The target is a bacterial Mur ligase C-terminal domain-containing protein.

Target sequence: MGRWQTIGNNPRIVCDTGHNEAGIAQILEQINSIPYKKLHIVFGVVDDKNIDSILTMLPKEATYYFCKASIPRALDEKILFEKAAKFNLNGNSFKNVELALESARQNAQKEDFIFVGGSTFVVADLLELGS

Starting binder sequence: RIMILFEVTITTKGGEELPILQLAKKEDAEKTLKKNLRIASRNVEALNRKKDKSKRVKSVTFEQKEVEIDN

Predicted starting complex, target first:
């Protein structure tokens, strides 16, 4: 549920709830199978225990839009942004998913690809916006 | 390594602070500042369309500083 869900086109926007190493690896394999001009990743996490291994896996060529899901225990977006910078993951941080996605949509061209994920709660917040 | 941290903070009428952060190499600072300001402007427009007046924008502030990033 919530695995590889298309929520927009031109540019294509996909969300996925995968958040552990295995889930992220599958997501990246799917992303790599898609022709796109530029990759945009809206990303927020809840648990910081395995974050270094996740950040190591993430593509350095993407533009990142770090955010925090609405639940209180989600990892602070500034902390995630700062950790990601040590892994050369470049982008911006935003207070919430809505602002991050808005920025990604405005930066993207129609041939680009936007991925939204990093936790089930980021995806939940995203889908709430569409209601 | 030494980077420049740009922080644009949108403050809402309800008092919520919404910082937008970006890092840049020194040689990219002017281009990055322009990009960060454009992002902030578009966020301001989106917030000012909200029905809840407390979510609308009161002010926008800009800061930059040098930071060290060890990777």
């Amino acid at each position: 549920m919530g695995r590889w869900q298309t929520i927009g086109n031109n540019p294509r926007i996909v969300c996925d709830t995968g958040h552990n190493e295995a889930g992220i690896a599958q997501i990246l394999e799917q992303i790599n199978s898609i022709p796109y001009k530029k990759l945009h990743i809206v990303f927020g996490v809840v648990d910081d225990k395995n974050i270094d291994s996740i950040l190591t896996m993430l593509p350095k060529e993407a533009t990142y839009y770090f955010c925090k899901a609405s639940i209180p225990r989600a990892l602070d977006e500034k902390i995630l942004f700062e950790k990601a910078a040590k892994f050369n993951l470049n982008g911006n941080s935003f207070k919430n998913v809505e602002l991050a996605l808005e920025s990604a949509r405005q930066n993207a061209q129609k041939e680009d690809f936007i991925f939204v994920g990093g936790s089930t709660f980021v995806v939940a917040d995203l889908l709430e916006l569409g209601s | 390594r030494i980077m420049i941290l740009f922080e644009v903070t949108i403050t809402t009428k309800g008092g919520e602070e919404l910082p937008i952060l970006q890092l840049a190499k020194k040689e990219d600072a002017e281009k990055t500042l322009k990009k960060n300001l454009r992002i902030a402007s578009r966020n301001v427009e989106a917030l000012n369309r909200k029905k809840d007046k407390s979510k609308r924008v009161k002010s926008v502030t800009f800061e930059q500083k040098e930071v060290e990033i060890d990777n």

All structures and binding outcomes here are computer predictions, not measurements.

## Design 1

Problem: What is the likely effect of R1K/I20V/D70S on the starting binder, our first reference?

Solution: Likely a loss in binding. In the reference, binder Arg1 hydrogen-bonds to target Asn88, Ile20 rests against target Phe94, and Asp70 grazes target Lys86. The variant cannot be placed reliably. Valine may cover the phenyl ring less well, but no change is tested alone.

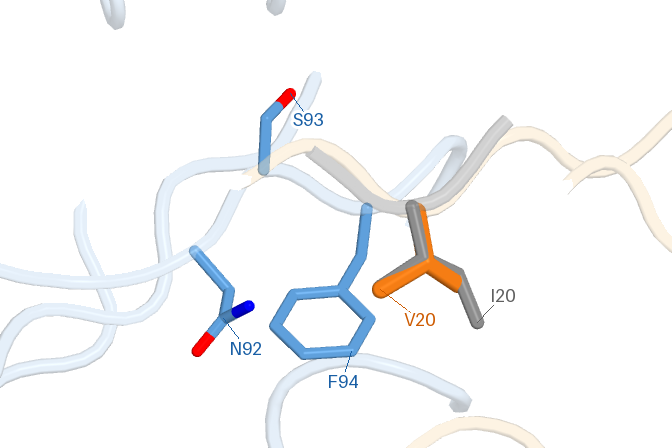
I20V near target Asn92, Ser93 and Phe94, with the old side chain gray, the new one orange and target residues blue. These views use one predicted model apiece and draw its polar contacts as dashes; some don't hold up in repeat predictions, and the text doesn't count them.

## Design 2

Problem: Does P19Y/L21F make a better binder than the reference?

Solution: No, it is predicted to be far poorer, and its position is uncertain. Binder Leu21 normally lies against target Lys78 and Phe81, its backbone bonding to target Asn92 and Ser93, while Pro19 skims the surface nearby. Aromatic rings may crowd this pairing of strands.

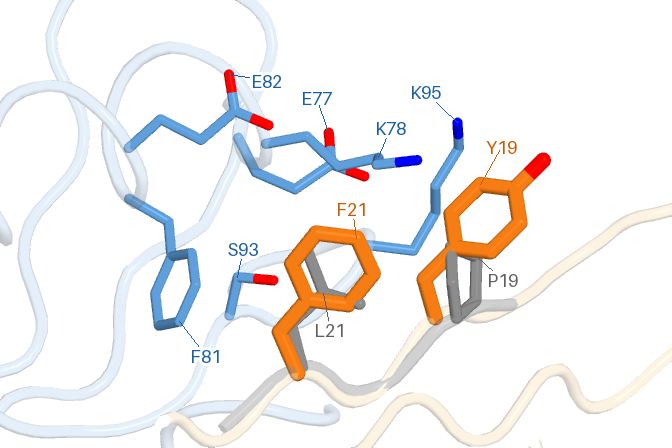
P19Y/L21F laid onto the reference pose, near target Lys78, Phe81, Ser93 and Lys95.

## Design 3

Problem: If L21I were made, would binding suffer?

Solution: Yes, predicted binding suffers badly, and no dependable complex emerges. Isoleucine is as large and greasy as leucine but branches closer to the backbone. The site at target Lys78 and Phe81 therefore seems to select for shape.

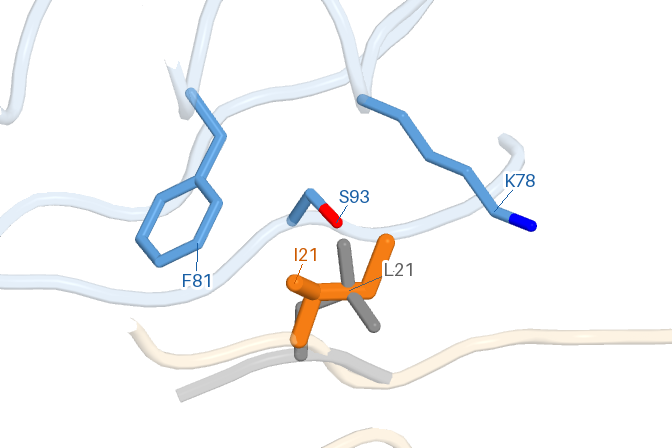
L21I beside target Lys78, Phe81 and Ser93.

## Design 4

Problem: Does the R1F/D70E variant bind more tightly than the reference?

Solution: No, computed binding is weaker, with no trustworthy pose. Phenylalanine cannot reproduce the side-chain hydrogen bonding that arginine offers target Asn88. That may explain the loss, though the longer acid at binder position 70, near target Lys86, could contribute.

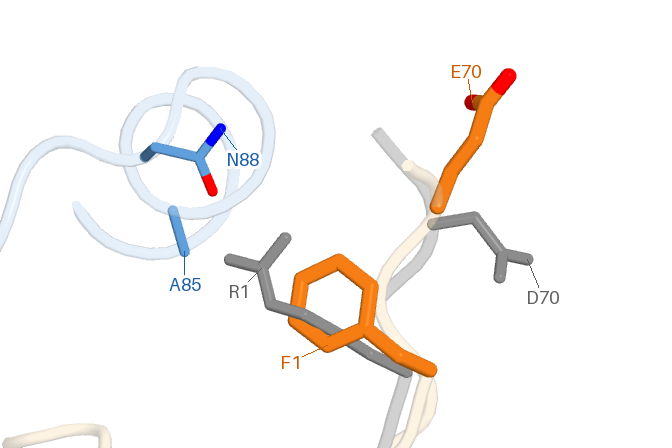
R1F/D70E, with target Ala85 and Asn88.

## Design 5

Problem: Does L23R favour binding or disfavour it?

Solution: The prediction favours it. Binder Leu23 touches only target Phe81. Arginine keeps that contact, reaches target Ala85 and hydrogen-bonds to the Phe81 backbone. Its long stem and polar tip apparently suit this helix, even though binder Arg42 loses its hydrogen bond to target Gln106. This design becomes the reference.

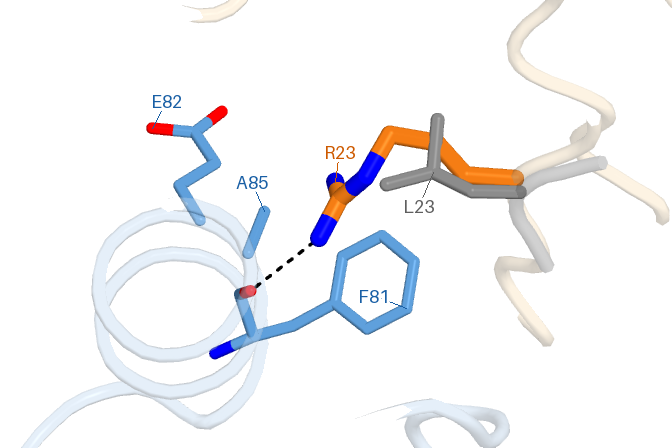
L23R beside target Phe81, Glu82 and Ala85.

## Design 6

Problem: Will P19S let the binder engage the target more strongly?

Solution: No, much less strongly in the model, which cannot settle on a placement. In the current reference, binder Pro19 sits against target Lys78. Serine gives up proline's nonpolar ring and backbone restraint, either of which could help seat the strand.

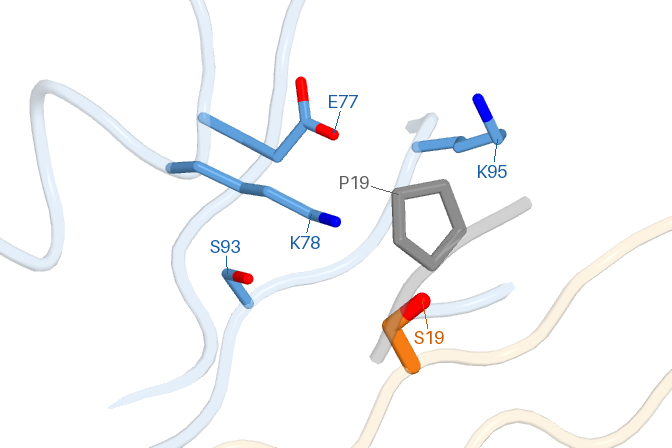
P19S near target Glu77, Lys78, Ser93 and Lys95.

## Design 7

Problem: What is the likely effect of L18Y/L21F?

Solution: Likely a large loss in binding. Binder Tyr18 keeps leucine's contacts with target Lys95 and Leu99. Binder Phe21 still meets target Lys78 and Phe81, but its backbone trades the hydrogen bond to target Asn92 for another to Ser93. Elsewhere, binder Glu7 and Pro19 release target Lys78, while binder Arg49 gains a salt bridge to target Glu102. The rings may shift the strand, but neither can be singled out.

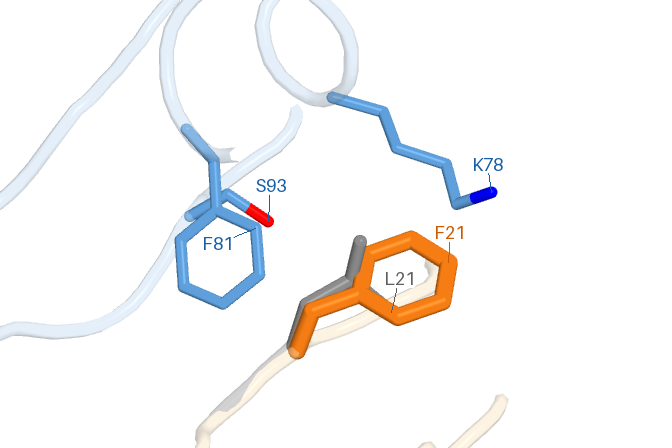
L21F beside target Lys78, Phe81 and Ser93.

## Design 8

Problem: Does I2L/A46L make a better binder than the reference?

Solution: Yes, it is predicted to be far better. Binder position 2 has no lasting target contact with either residue. On the binder's helix, Ala46 touches only target Glu102, whereas leucine also reaches Glu98. Glutamates have nonpolar stems, and covering them plausibly supplies the gain, although this pair does not separate the changes. Both enter the reference.

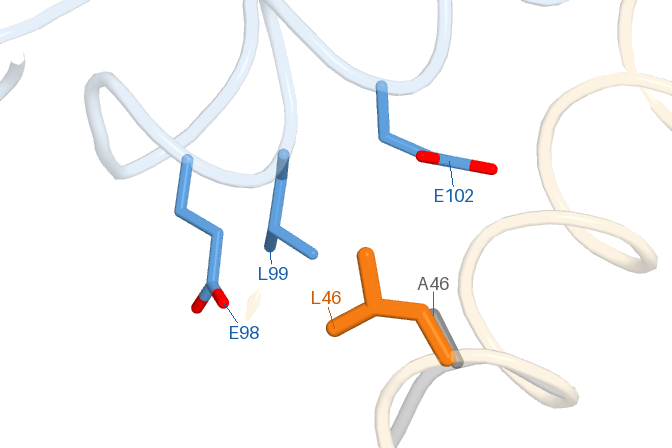
A46L beside target Glu98, Leu99 and Glu102.

## Design 9

Problem: If L21M/K50R were made, would binding suffer?

Solution: Yes, it is expected to suffer. Binder Met21 keeps leucine's contacts and also leans on target Ser93, while Arg50 preserves the salt bridge to target Glu98. Binder Arg1 loses a hydrogen bond to the target Ala85 backbone. The contacts at the changed positions do not explain the decline.

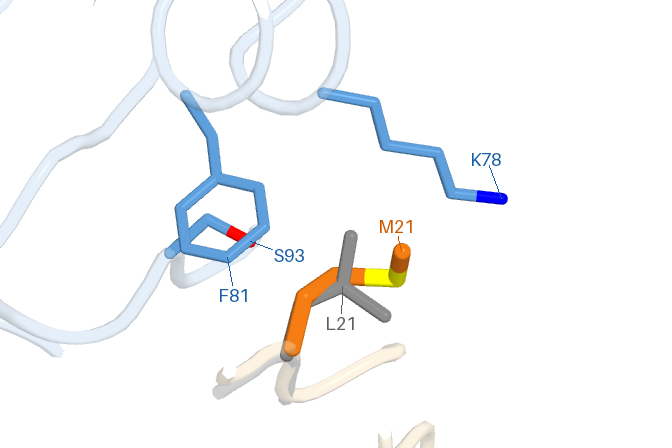
L21M beside target Lys78, Phe81 and Ser93.

## Design 10

Problem: Does the D28K/L47Q/I69V variant bind more tightly than the reference?

Solution: No, predicted binding is far weaker, and the pose is unreliable. Binder Asp28 has no regular target partner, but Leu47 contacts target Leu99 and Ile69 contacts target Ala85. Making one nonpolar contact polar and shortening the other could each be costly.

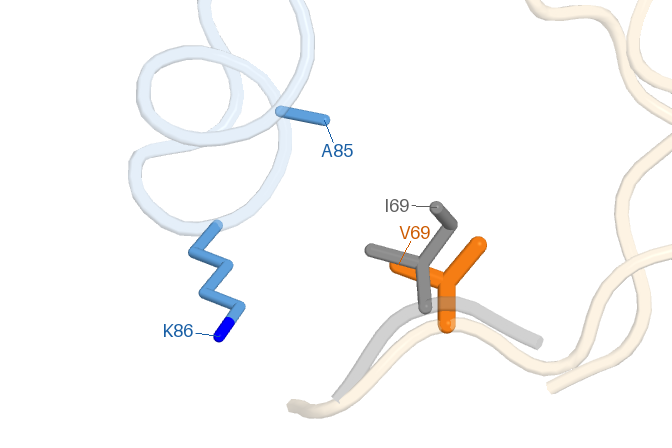
I69V laid onto the reference pose, near target Ala85 and Lys86.

## Design 11

Problem: Does R23Y/R42Y/D70S favour binding or disfavour it?

Solution: It favours it, in the model. Binder Tyr23 covers target Phe81 and Ala85 without arginine's hydrogen bond, Tyr42 takes over the contact with target Gln106, and Ser70 still only brushes target Lys86.

Elsewhere, binder Ile20 gains contact with target Asn92, Ile69 reaches target Lys86, and Asn43 hydrogen-bonds to the target Leu99 backbone. Binder Glu7 and Pro19 let go of target Lys78. Flat rings may seat the binder better, but no single change earns the credit. All three join the reference.

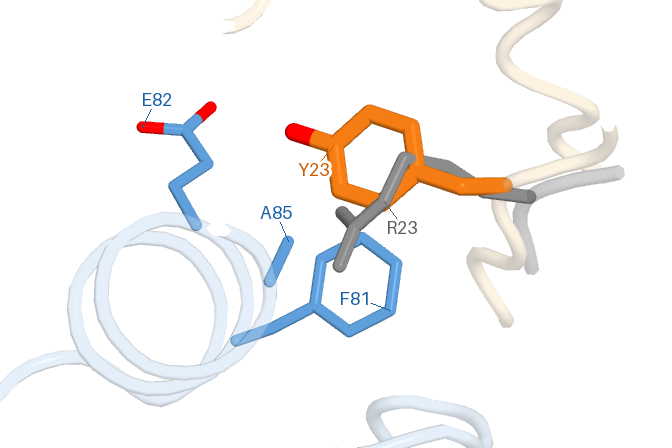
R23Y beside target Phe81, Glu82 and Ala85.

## Design 12

Problem: Will E17D/I39V let the binder engage the target more strongly?

Solution: No, about as strongly, by prediction. Binder Asp17, like glutamate, only skims target Lys95, and Val39 retains isoleucine's contact with target Phe94. Binder Pro19 moves against target Lys95. The shorter side chains seem sufficient, but the reference stays.

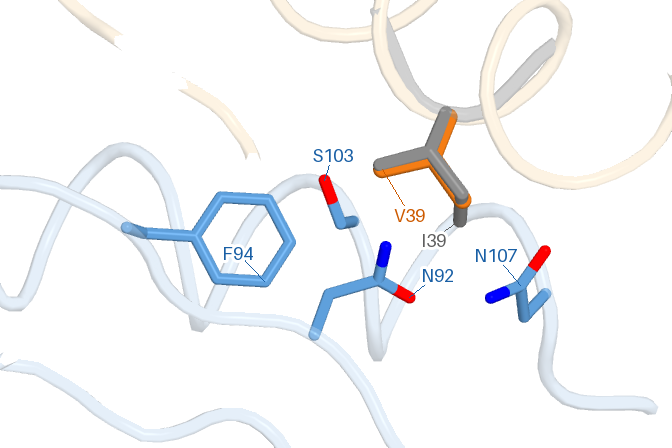
I39V near target Asn92, Phe94, Ser103 and Asn107.

## Design 13

Problem: What is the likely effect of L47V/K50Y/S70D?

Solution: Likely a large loss in binding. Binder Val47 scarcely reaches target Leu99, and Tyr50 replaces the salt bridge to target Glu98 with a hydrogen bond. Binder Asp70 remains marginal, while Asn43 loses its bond to the target Leu99 backbone. Poorer nonpolar contact and lost charge pairing probably loosen the helix.

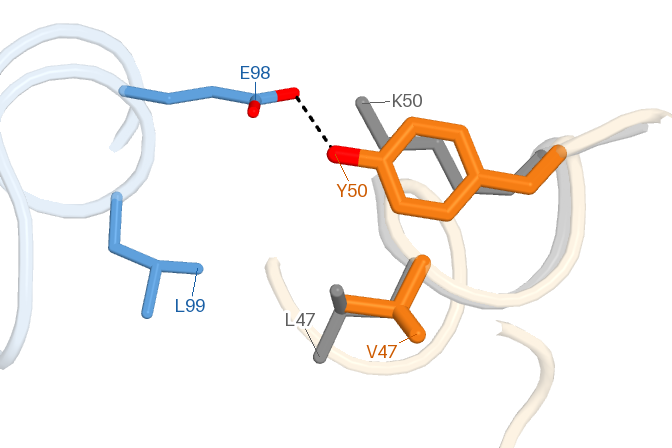
L47V/K50Y beside target Glu98 and Leu99.

## Design 14

Problem: Does Y42V/I69L/S70A make a better binder than the reference?

Solution: No, it is computed to be poorer. Binder Val42 touches target Glu102 as well as Gln106, Pro19 regains target Lys78, and Ala70 stays peripheral. However, binder Leu69 only grazes target Ala85, where isoleucine lies against both Ala85 and Lys86. That retreat, or removal of the tyrosine ring, may outweigh the additions.

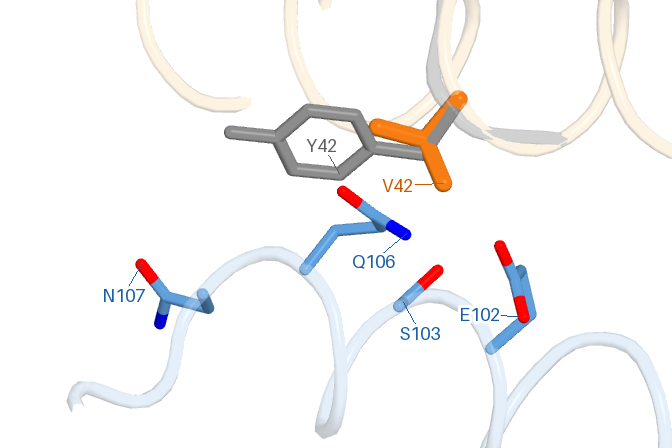
Y42V near target Glu102, Ser103, Gln106 and Asn107.

## Design 15

Problem: If L18Y/P19A/N71G were made, would binding suffer?

Solution: Yes, predicted binding suffers greatly. Binder Tyr18 keeps the contacts with target Lys95 and Leu99, and positions 19 and 71 touch the target only lightly before and after. The contacts offer little explanation. Losing proline's rigidity would fit Design 6, but Tyr18 also appears in the much weaker Design 7.

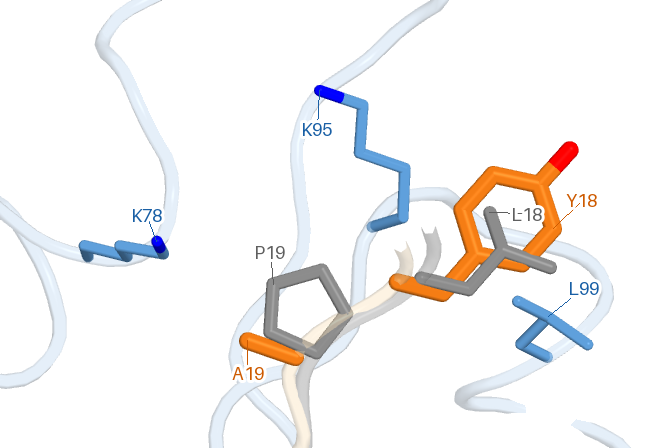
L18Y/P19A near target Lys78, Lys95 and Leu99.

## Design 16

Problem: Does the L46A variant bind more tightly than the reference?

Solution: No, modelled binding is far weaker. Alanine keeps target Glu102 but cannot reach Glu98, and binder Leu5 also slips off target Phe81. This lone reversal isolates the value of Leu46 and supports it as the main source of the gain in Design 8.

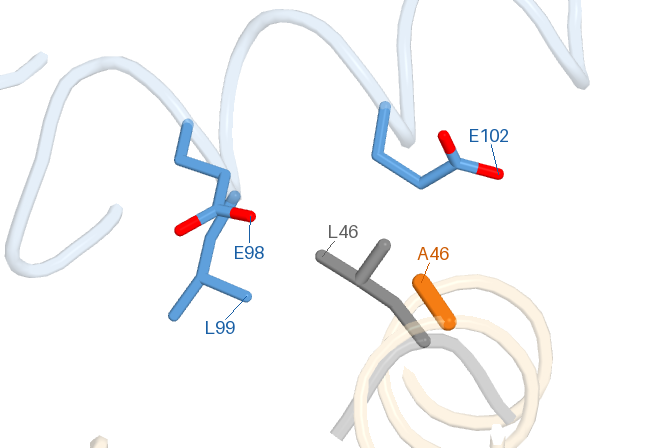
L46A beside target Glu98, Leu99 and Glu102.

## Design 17

Problem: Does L18V/I20V/L46M favour binding or disfavour it?

Solution: The model strongly disfavours it and finds no convincing pose. In the reference, binder Leu18 covers target Lys95 and Leu99, Ile20 covers target Asn92 and Phe94, and Leu46 spans target Glu98 and Glu102. Shorter valines and a more flexible methionine may all fit less snugly, though their shares are unknown.

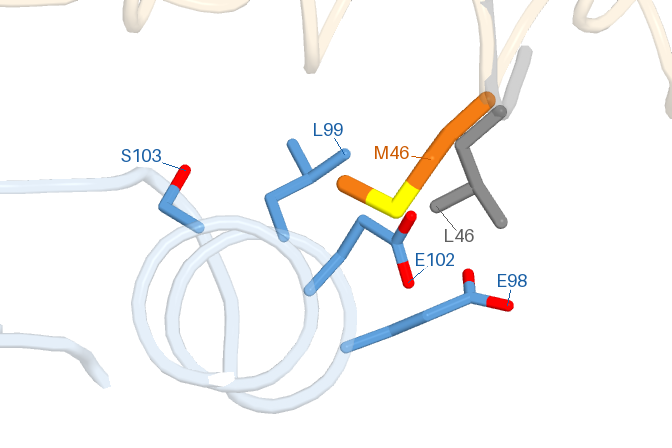
L46M laid onto the reference pose, near target Glu98, Leu99, Glu102 and Ser103.

## Design 18

Problem: Will N43E let the binder engage the target more strongly?

Solution: No, it is expected to engage much less strongly, and its placement is doubtful. Binder Asn43 nestles against target Leu99, hydrogen-bonding to its backbone and to target Ser103. Glutamate is longer, cannot donate a hydrogen bond to a backbone carbonyl, and brings negative charge near target Glu102. Any of these could account for the loss.

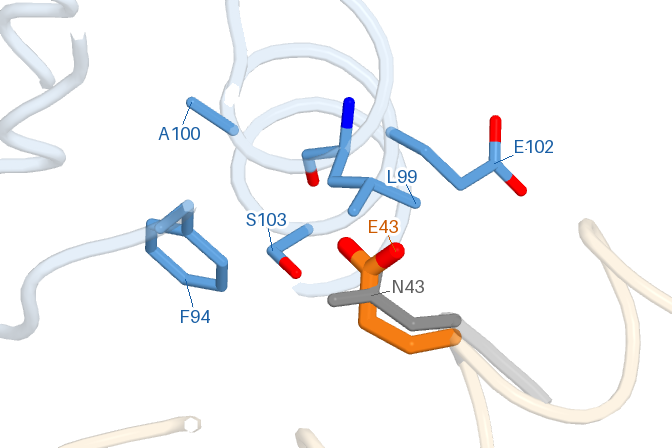
N43E laid onto the reference pose, near target Phe94, Leu99, Glu102 and Ser103.

## What the target wants

Design 11 is the best overall. It carries I2L/L23Y/R42Y/A46L/D70S and is predicted to bind far better than the start, with a confidently modelled interface.

Final binder sequence: RLMILFEVTITTKGGEELPILQYAKKEDAEKTLKKNLRIASYNVELLNRKKDKSKRVKSVTFEQKEVEISN

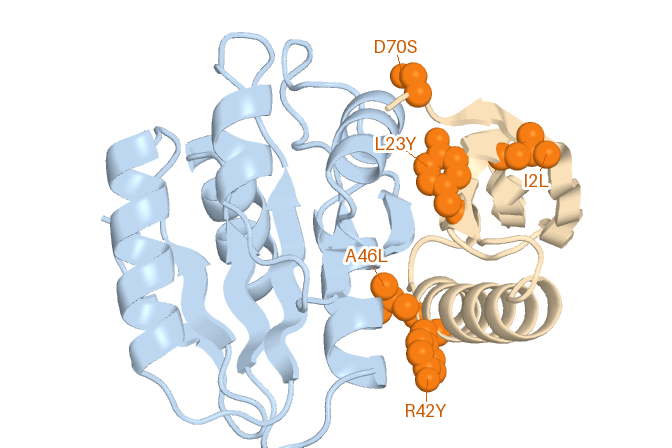
The final complex, with the target pale blue, the binder pale orange and side chains that differ from the start as orange spheres.

The predictions favour a binder strand paired with target Asn92 and Ser93 through the backbone of Leu21, whose side chain meets target Lys78 and Phe81. Binder Pro19 is worth keeping, along with nonpolar Leu18 and Ile20 and with Gln22, which hydrogen-bonds to target Asn92. Position 23 prefers a long or aromatic side chain spanning target Phe81 and Ala85. Binder Leu5, Ile69 and the hydrogen-bonding Arg1 hold the same target helix and the loop after it.

Along the binder's helix, the predictions favour leucine at 46 across target Glu98 and Glu102, and a neutral amide at 43 for target Leu99 and Ser103. The best design also sets Tyr42 against target Gln106, Leu47 against target Leu99 and, just past the helix, a positive Lys50 opposite target Glu98. Binder positions 17 and 39 appear to tolerate slightly shorter residues.

The clearest changes to avoid are isoleucine at 21, serine at 19, alanine at 46 and glutamate at 43, each predicted to be very costly alone. Aromatics at 18 or 21, valine at 20, and smaller or polar residues at 47 also accompany predicted losses, but only in combination with other changes.